# Minibinder mutations against an Enterobacteriaceae deaminase

The target was a deaminase from Enterobacteriaceae.

Target sequence: MTESELIYYMEESYNQLCKSTTKIKVGAIIVLNNSIISYGFRDKGIHAERMAIENAKKNGLKLDEAVLFTTLEPCIEMSDTQKKQCCADLIIESGIKKVYIGSYDNNVTVNRKGWKRLKDKGITIKDYKPNIREKIKKRECCI

Starting binder: QTIREAVREARRPDEASLRRVQLAMFNQLAASEDLGERARVRQALRDLDELMLRVNRGGRVSFRELRRAARDVM

A model of the two together, with the target as the first chain:
Amino acid sequence: MTESELIYYMEESYNQLCKSTTKIKVGAIIVLNNSIISYGFRDKGIHAERMAIENAKKNGLKLDEAVLFTTLEPCIEMSDTQKKQCCADLIIESGIKKVYIGSYDNNVTVNRKGWKRLKDKGITIKDYKPNIREKIKKRECCI
Amino acid sequence: QTIREAVREARRPDEASLRRVQLAMFNQLAASEDLGERARVRQALRDLDELMLRVNRGGRVSFRELRRAARDVM
Repeated sequence: MTESELIYYMEESYNQLCKSTTKIKVGAIIVLNNSIISYGFRDKGIHAERMAIENAKKNGLKLDEAVLFTTLEPCIEMSDTQKKQCCADLIIESGIKKVYIGSYDNNVTVNRKGWKRLKDKGITIKDYKPNIREKIKKRECCI
Repeated sequence: QTIREAVREARRPDEASLRRVQLAMFNQLAASEDLGERARVRQALRDLDELMLRVNRGGRVSFRELRRAARDVM
């Protein structure tokens, strides 16, 4: 994937962030075979990564060669009462092996926990370009 | 390779020829500083993504559909 391709996909995930209806805005896309196969944004208690993965699964595509772009580190928390897996474990179960992350939690006690869970499962993790990370941080703070 | 040249070579669009059109669009996007041109190329890339997704699912893409996706950037 060339630098121009990476920037395009990072910006498209940011365009999804702009659709978020929640206070903390998050966008995600899934790329497979050189095309965006799915989009997601955080909306009404639905995480961007979950929306994107569930939409991709509807199409019956295998995701083991797919790349996830997400503007925020996937969560590791799961509700005991809902039995819904956290987004980090959802990514692992989906078969996705490469993830680009645009921002991390500011709280140092939870910072990098999603990153570490993914990394421990052999998932390749890369950061967004610095200027795009700054754009994401400004958007998260401007409400 | 220019977008026009790549489209001309994709008269029977398939995965490989659509990828060459896509790469030409990325090259033009990387070379452009004009906001209007950049916006048109990004929209063409989104339209091309939909065509490429159809091919990835075993569907077909016509040359007319490809020309329509690239119309504003040729």

All structures and effects on binding were computed, and none was tested in an experiment.

## Binder helices 2 and 3

The F26L/R46K mutant showed essentially unchanged predicted binding and was not kept. In binder helix 2, Phe26 had rested on the target's Ser4, Glu5 and Tyr8, and the smaller leucine no longer reached Ser4. In helix 3, Lys46 lacked arginine's salt bridge to target Glu12 and sat near the like-charged target Lys19. Together, these losses appeared tolerable.

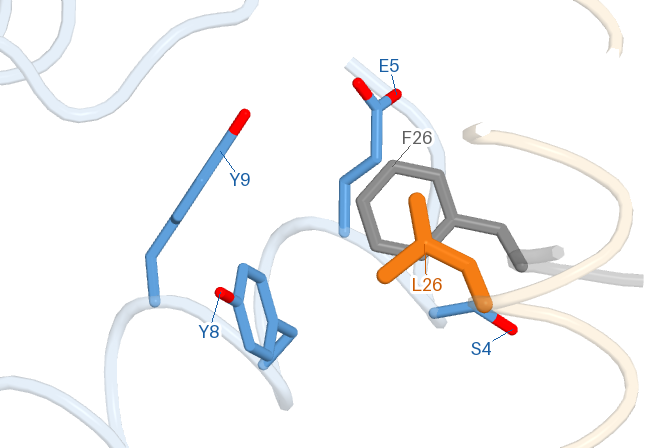
F26L by target Ser4, Glu5, Tyr8 and Tyr9, with the old side chain gray, the new one orange and target residues blue. Throughout, dashed lines are the polar contacts of just the one model drawn; some don't hold up in repeat predictions, and the text doesn't count them.

Per the model, R57T probably boosted affinity, and it was carried forward. Arg57, in helix 3, had lain against target Asn59, whereas threonine touched target Leu61. Its methyl group may have suited that nonpolar neighbor.

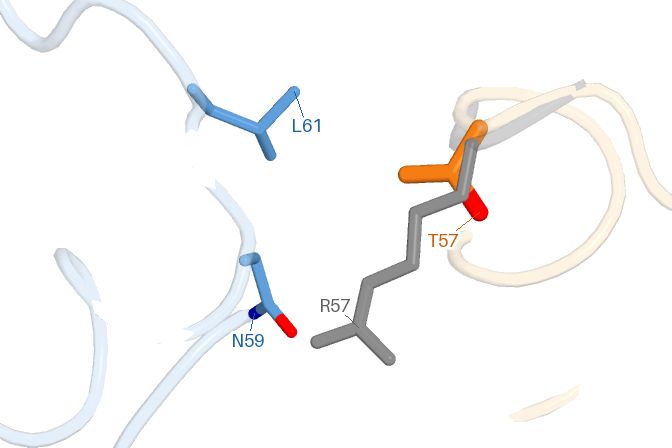
R57T with target Asn59 and Leu61.

F26M/L29F, when placed in the best design so far, shifted predicted binding favorably, and both mutations were kept. Flexible Met26 retained phenylalanine's contacts and also reached target Tyr9. Leu29 had lacked a steady partner, but Phe29 lay across the target's Ile7, Tyr8 and Glu11. Binder Leu23 gained contact with target Glu5, and binder Asn27 and Ala30 with target Ser4. Binder Arg46 and Asp49 lost hydrogen bonds to target Tyr8, and Arg46 also lost packing on target Glu12. Broader coverage of the target helix plausibly outweighed this, though neither mutation could be credited alone.

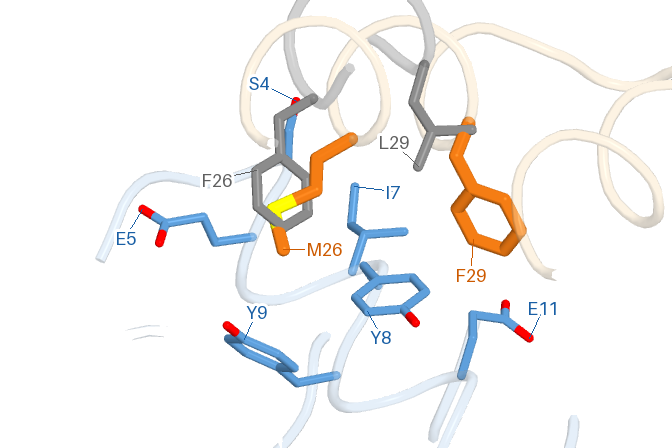
F26M/L29F with target Ser4, Glu5, Ile7, Tyr8, Tyr9 and Glu11.

## Around the target's Glu5 and Glu12

R19Q/R42K was flagged for a possible large loss of predicted affinity and was dropped. Arg19, in helix 2, had formed a salt bridge with target Glu5 and touched target Asn34, while Arg42, in helix 3, had leaned on target Glu12 and Asn15. The mutant could not be placed reliably on the target, leaving the cause unresolved.

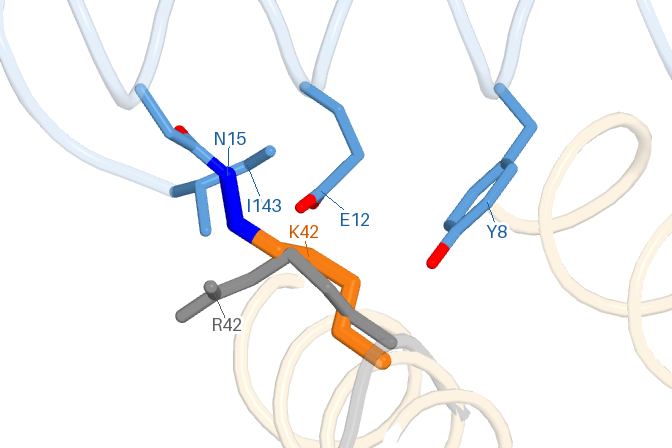
R42K with target Tyr8, Glu12 and Asn15.

Judged against the best design so far, R19L/L45I had a much looser predicted hold and was discarded. Leu19 still touched target Asn34 but could not pair with target Glu5. Ile45, in helix 3, met target Tyr8 as leucine had, while binder Phe29 lost contact with target Ile7. A wholly nonpolar side chain may have fitted poorly beside Glu5 and Asn34, but the two mutations were not separated.

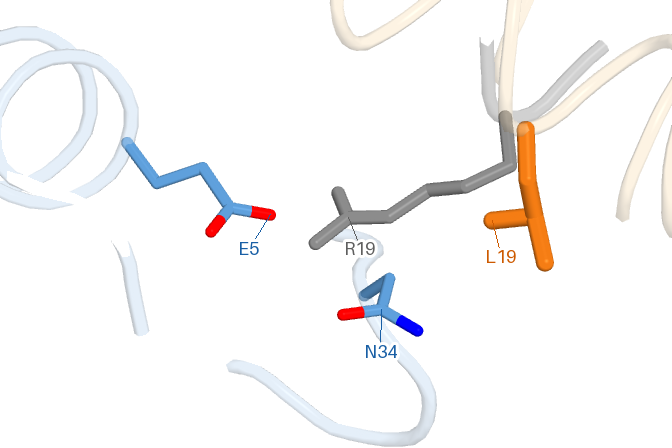
R19L with target Glu5 and Asn34.

The R42A/M52S mutant showed little change in predicted binding and was set aside. Ala42 gave up arginine's packing on target Glu12 and Asn15, only grazing target Tyr8 and Glu12. Met52, in helix 3, had brushed target Asn34 and Ser35, and serine found no steady partner. Neither long side chain seemed essential.

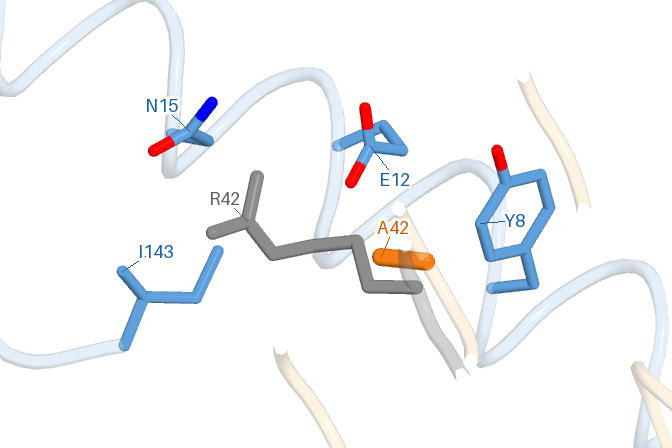
R42A with target Tyr8, Glu12 and Asn15.

Per the model, Q22E/R46L probably lowered affinity sharply, and it was not kept. Gln22, in helix 2, had hydrogen-bonded to the backbone of target Asn34, and Arg46 had paired with target Glu12. No dependable binding mode emerged for the mutant. Glutamate lacks glutamine's hydrogen-bond donor and leucine lacks a charge, so either mutation could have contributed.

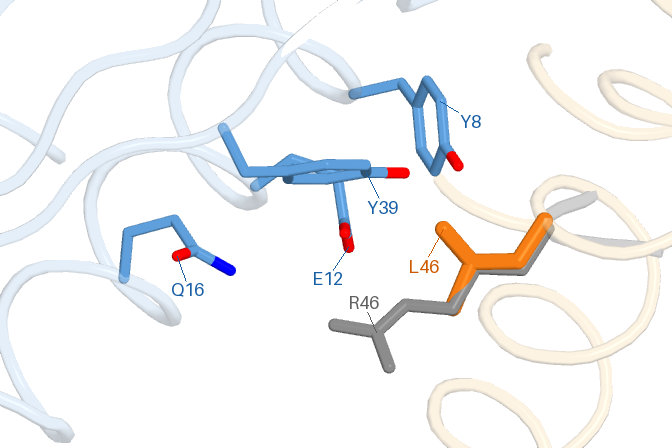
R46L laid onto the earlier design's pose, with target Tyr8, Glu12, Gln16 and Tyr39.

R42Y/R46Q, when placed in the best design so far, shifted predicted binding very unfavorably and was dropped. Both arginines had contacted target Glu12, and the model could not settle on a position for the mutant. Removing both positive charges near that glutamate was a possible cause, as was tyrosine's bulk.

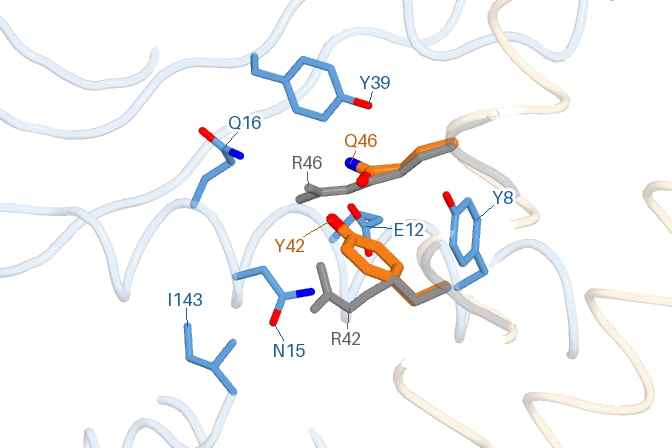
R42Y/R46Q laid onto the earlier design's pose, with target Tyr8, Glu12, Asn15 and Gln16.

R19H was flagged as probably neutral for predicted affinity, so arginine stayed. Histidine kept the contact with target Asn34 without the salt bridge to target Glu5. Loss of that bridge alone was therefore unlikely to explain the results for the glutamine and leucine mutants.

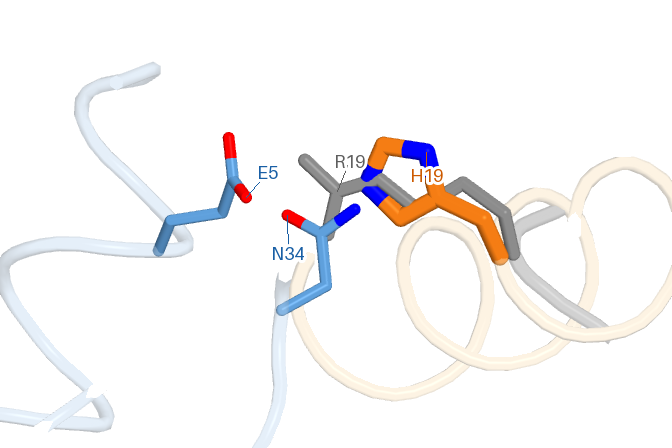
R19H with target Glu5 and Asn34.

Judged against the best design so far, R46K/M52Q had neither a firmer nor a looser predicted hold and was not adopted. Lys46 made only glancing contact with target Tyr8 and Glu12, and Gln52 just reached target Ser35. Lysine again appeared acceptable without a salt bridge, perhaps because it preserved a positive charge near Glu12.

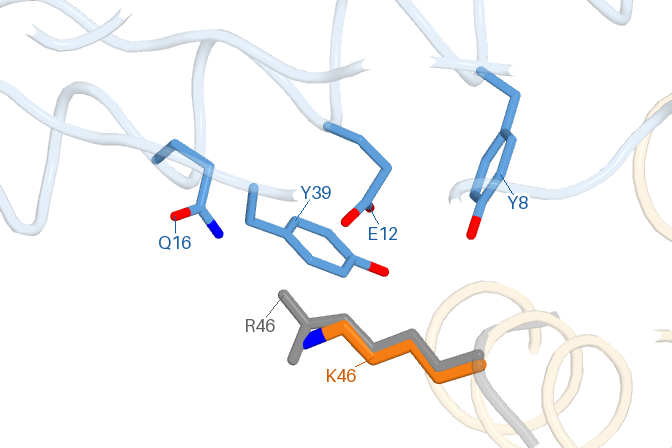
R46K with target Tyr8, Glu12, Gln16 and Tyr39.

## The target's strand and neighboring helix

The D49N/L53I mutant showed better predicted binding and became the best design so far. In helix 3, Asp49 had only skimmed the target's Tyr8, Asn34, Ser35, Ile36 and Tyr39. Asn49 settled against Ser35 and Ile36 and hydrogen-bonded to the Ile36 backbone. Position 53 stayed peripheral, its light contact moving from target Ser35 and Ile37 to Ser35 and Ile36, while binder Asn56 gained a hydrogen bond to Ser35. A neutral amide, able to donate and accept hydrogen bonds, may have suited the strand better than a carboxylate, although D49N was not tried alone.

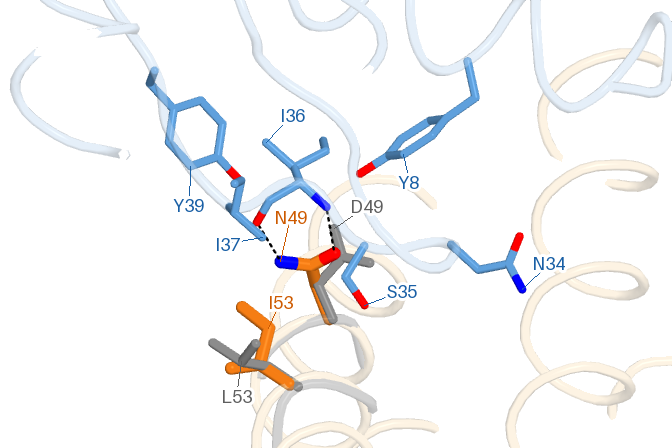
D49N/L53I with target Asn34, Ser35, Ile36, Ile37 and Tyr39.

Per the model, R42P/L45Q probably lowered affinity greatly, and it was discarded. Pro42 still touched target Glu12 but lacked the salt bridge that Arg42 made in this design, and Gln45 remained against target Tyr8. Since alanine had been tolerated at 42, likelier causes were proline straining helix 3 or polar glutamine replacing leucine against the aromatic ring.

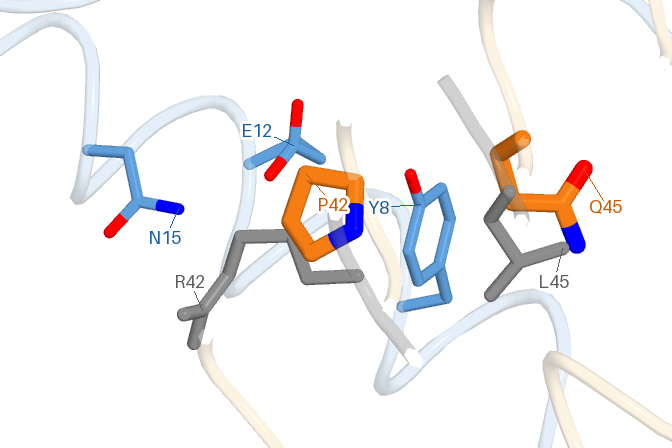
R42P/L45Q with target Tyr8, Glu12 and Asn15.

A30S/M52I, when placed in the best design so far, left predicted binding about where it was and was not kept. Ser30, in helix 2, retained alanine's packing on target Ser4 and Ile7 and added a hydrogen bond to Ser4. Ile52 lightly touched target Asn33 as well as Asn34 and Ser35. Binder Asn56 lost its hydrogen bond to Ser35, possibly offsetting the new one.

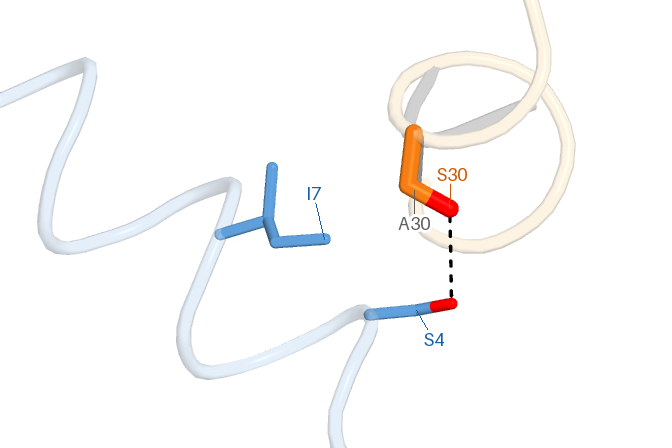
A30S with target Ser4 and Ile7.

N27E/M52Q was flagged as unlikely to alter predicted affinity and was set aside. In helix 2, Glu27 merely brushed target Ser4, to which asparagine had hydrogen-bonded. Gln52 stayed as loosely associated with target Asn34 and Ser35 as methionine. The bond to Ser4 seemed dispensable.

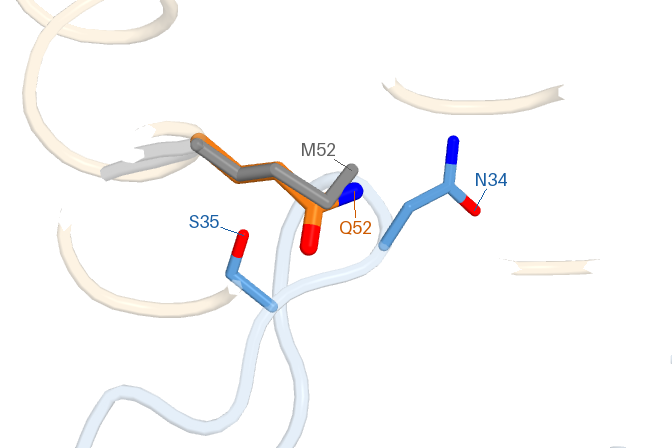
M52Q with target Asn34 and Ser35.

Judged against the best design so far, M52T had much the same predicted hold, and methionine remained. Threonine sat more closely against target Ser35, but binder Asn56 lost its hydrogen bond to that residue. The two effects may have canceled.

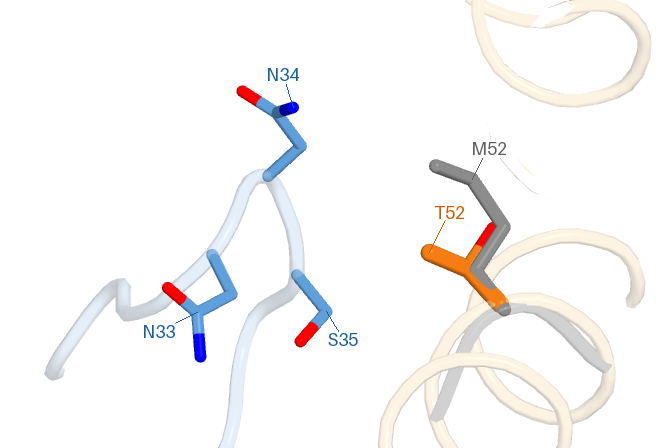
M52T with target Asn33, Asn34 and Ser35.

## Along the target's helix

The R19H mutant, now made in the design carrying D49N/L53I, showed essentially unchanged predicted binding and was not adopted. His19 again touched target Asn34 without bridging to target Glu5, and binder Met52 moved closer to Asn34. The salt bridge once more appeared replaceable.

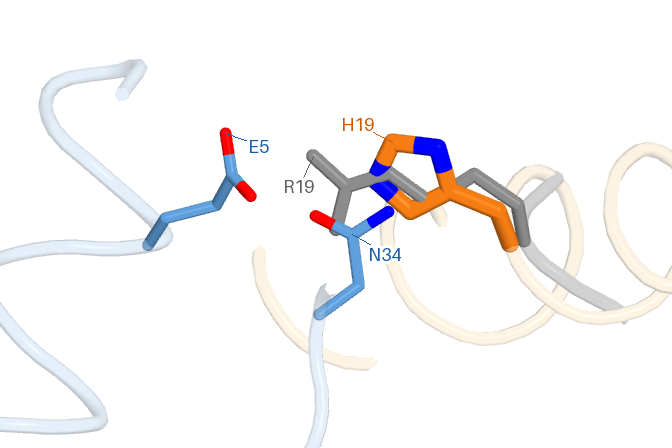
R19H with target Glu5 and Asn34.

Per the model, L23F probably did not alter affinity, so leucine stayed. Both side chains rested on target Glu5 from helix 2, and the larger ring found no additional partner.

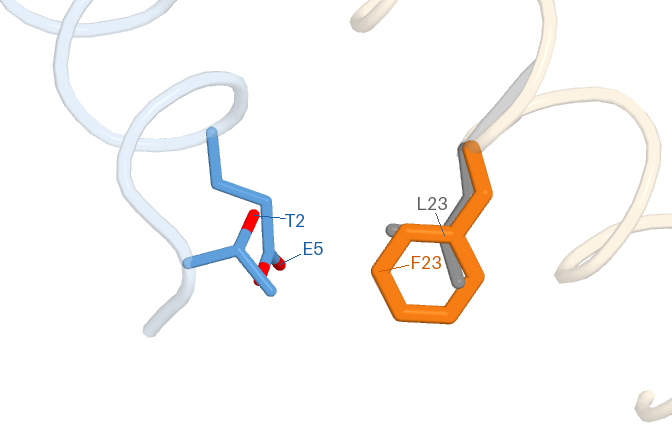
L23F with target Thr2 and Glu5.

L45I/M52Q, when placed in the best design so far, left predicted binding roughly level and was not kept. Ile45 preserved the nonpolar contact with target Tyr8, and Gln52 only skirted target Asn34 and Ser35. This pointed to R19L as the likelier cause of the R19L/L45I loss, although the parent designs differed.

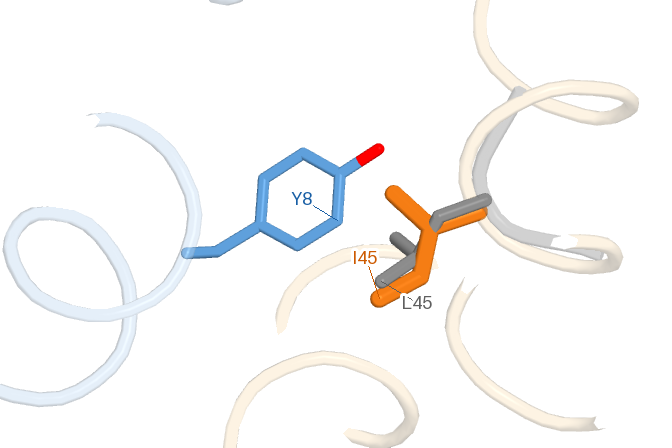
L45I with target Tyr8.

F29H was flagged as making little difference to predicted affinity, and phenylalanine was retained. Histidine stayed on target Tyr8, lost target Ile7 and hydrogen-bonded to target Glu11. Binder Ala30 also lost Ile7, while binder Arg42 traded packing on target Glu12 for contact with Tyr8 and a salt bridge to Glu11. Polar contacts apparently compensated for nonpolar ones.

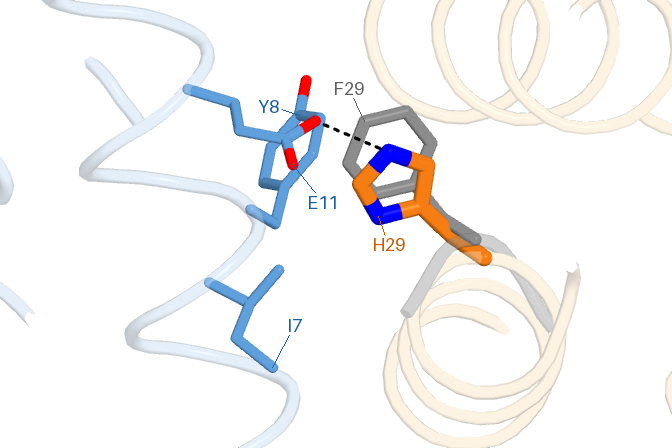
F29H with target Ile7, Tyr8 and Glu11.

## The whole interface

The best design overall carried F26M/L29F/D49N/L53I/R57T. It had a confidently modeled interface and was predicted to bind far better than the starting binder.

Final binder: QTIREAVREARRPDEASLRRVQLAMMNQFAASEDLGERARVRQALRDLNELMIRVNTGGRVSFRELRRAARDVM

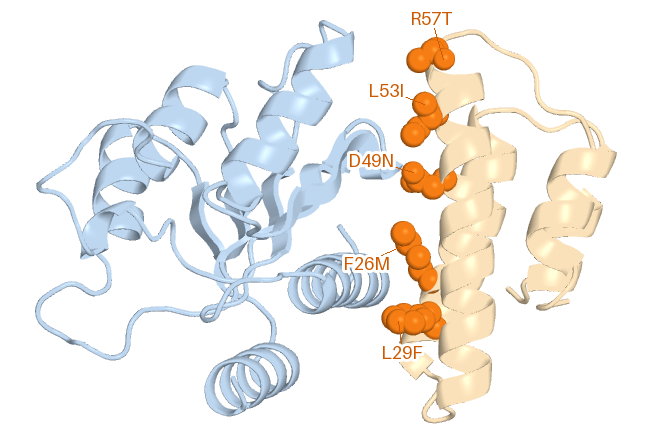
The final complex, with the target pale blue, the binder pale orange and side chains that differ from the start as orange spheres.

The predictions favored broad coverage of the target helix from Ser4 to Glu12. This came from flexible, nonpolar methionine at binder position 26, a ring at 29, a small side chain at 30, and leucine or isoleucine at 45 against target Tyr8. At the target's Asn33 to Ile36, they favored neutral amides: binder Gln22, Asn49 and Asn56 all hydrogen-bonded to its backbone. Threonine was preferred to arginine at binder position 57, though it was not among the final design's main contacts.

Binder arginines 19, 38, 42 and 46 paired with the target's Glu5, Glu11 and Glu12, yet histidine at 19, alanine at 42 and lysine at 46 were each tolerated. Binder positions 23, 27 and 52 also accepted substitutions without predicted gain. The predictions argued against leucine or glutamine at 19, an acid at 22, proline at 42, glutamine at 45 and loss of the positive charge at 46, although each of these warnings came from double mutants in which the partner mutation could have been responsible.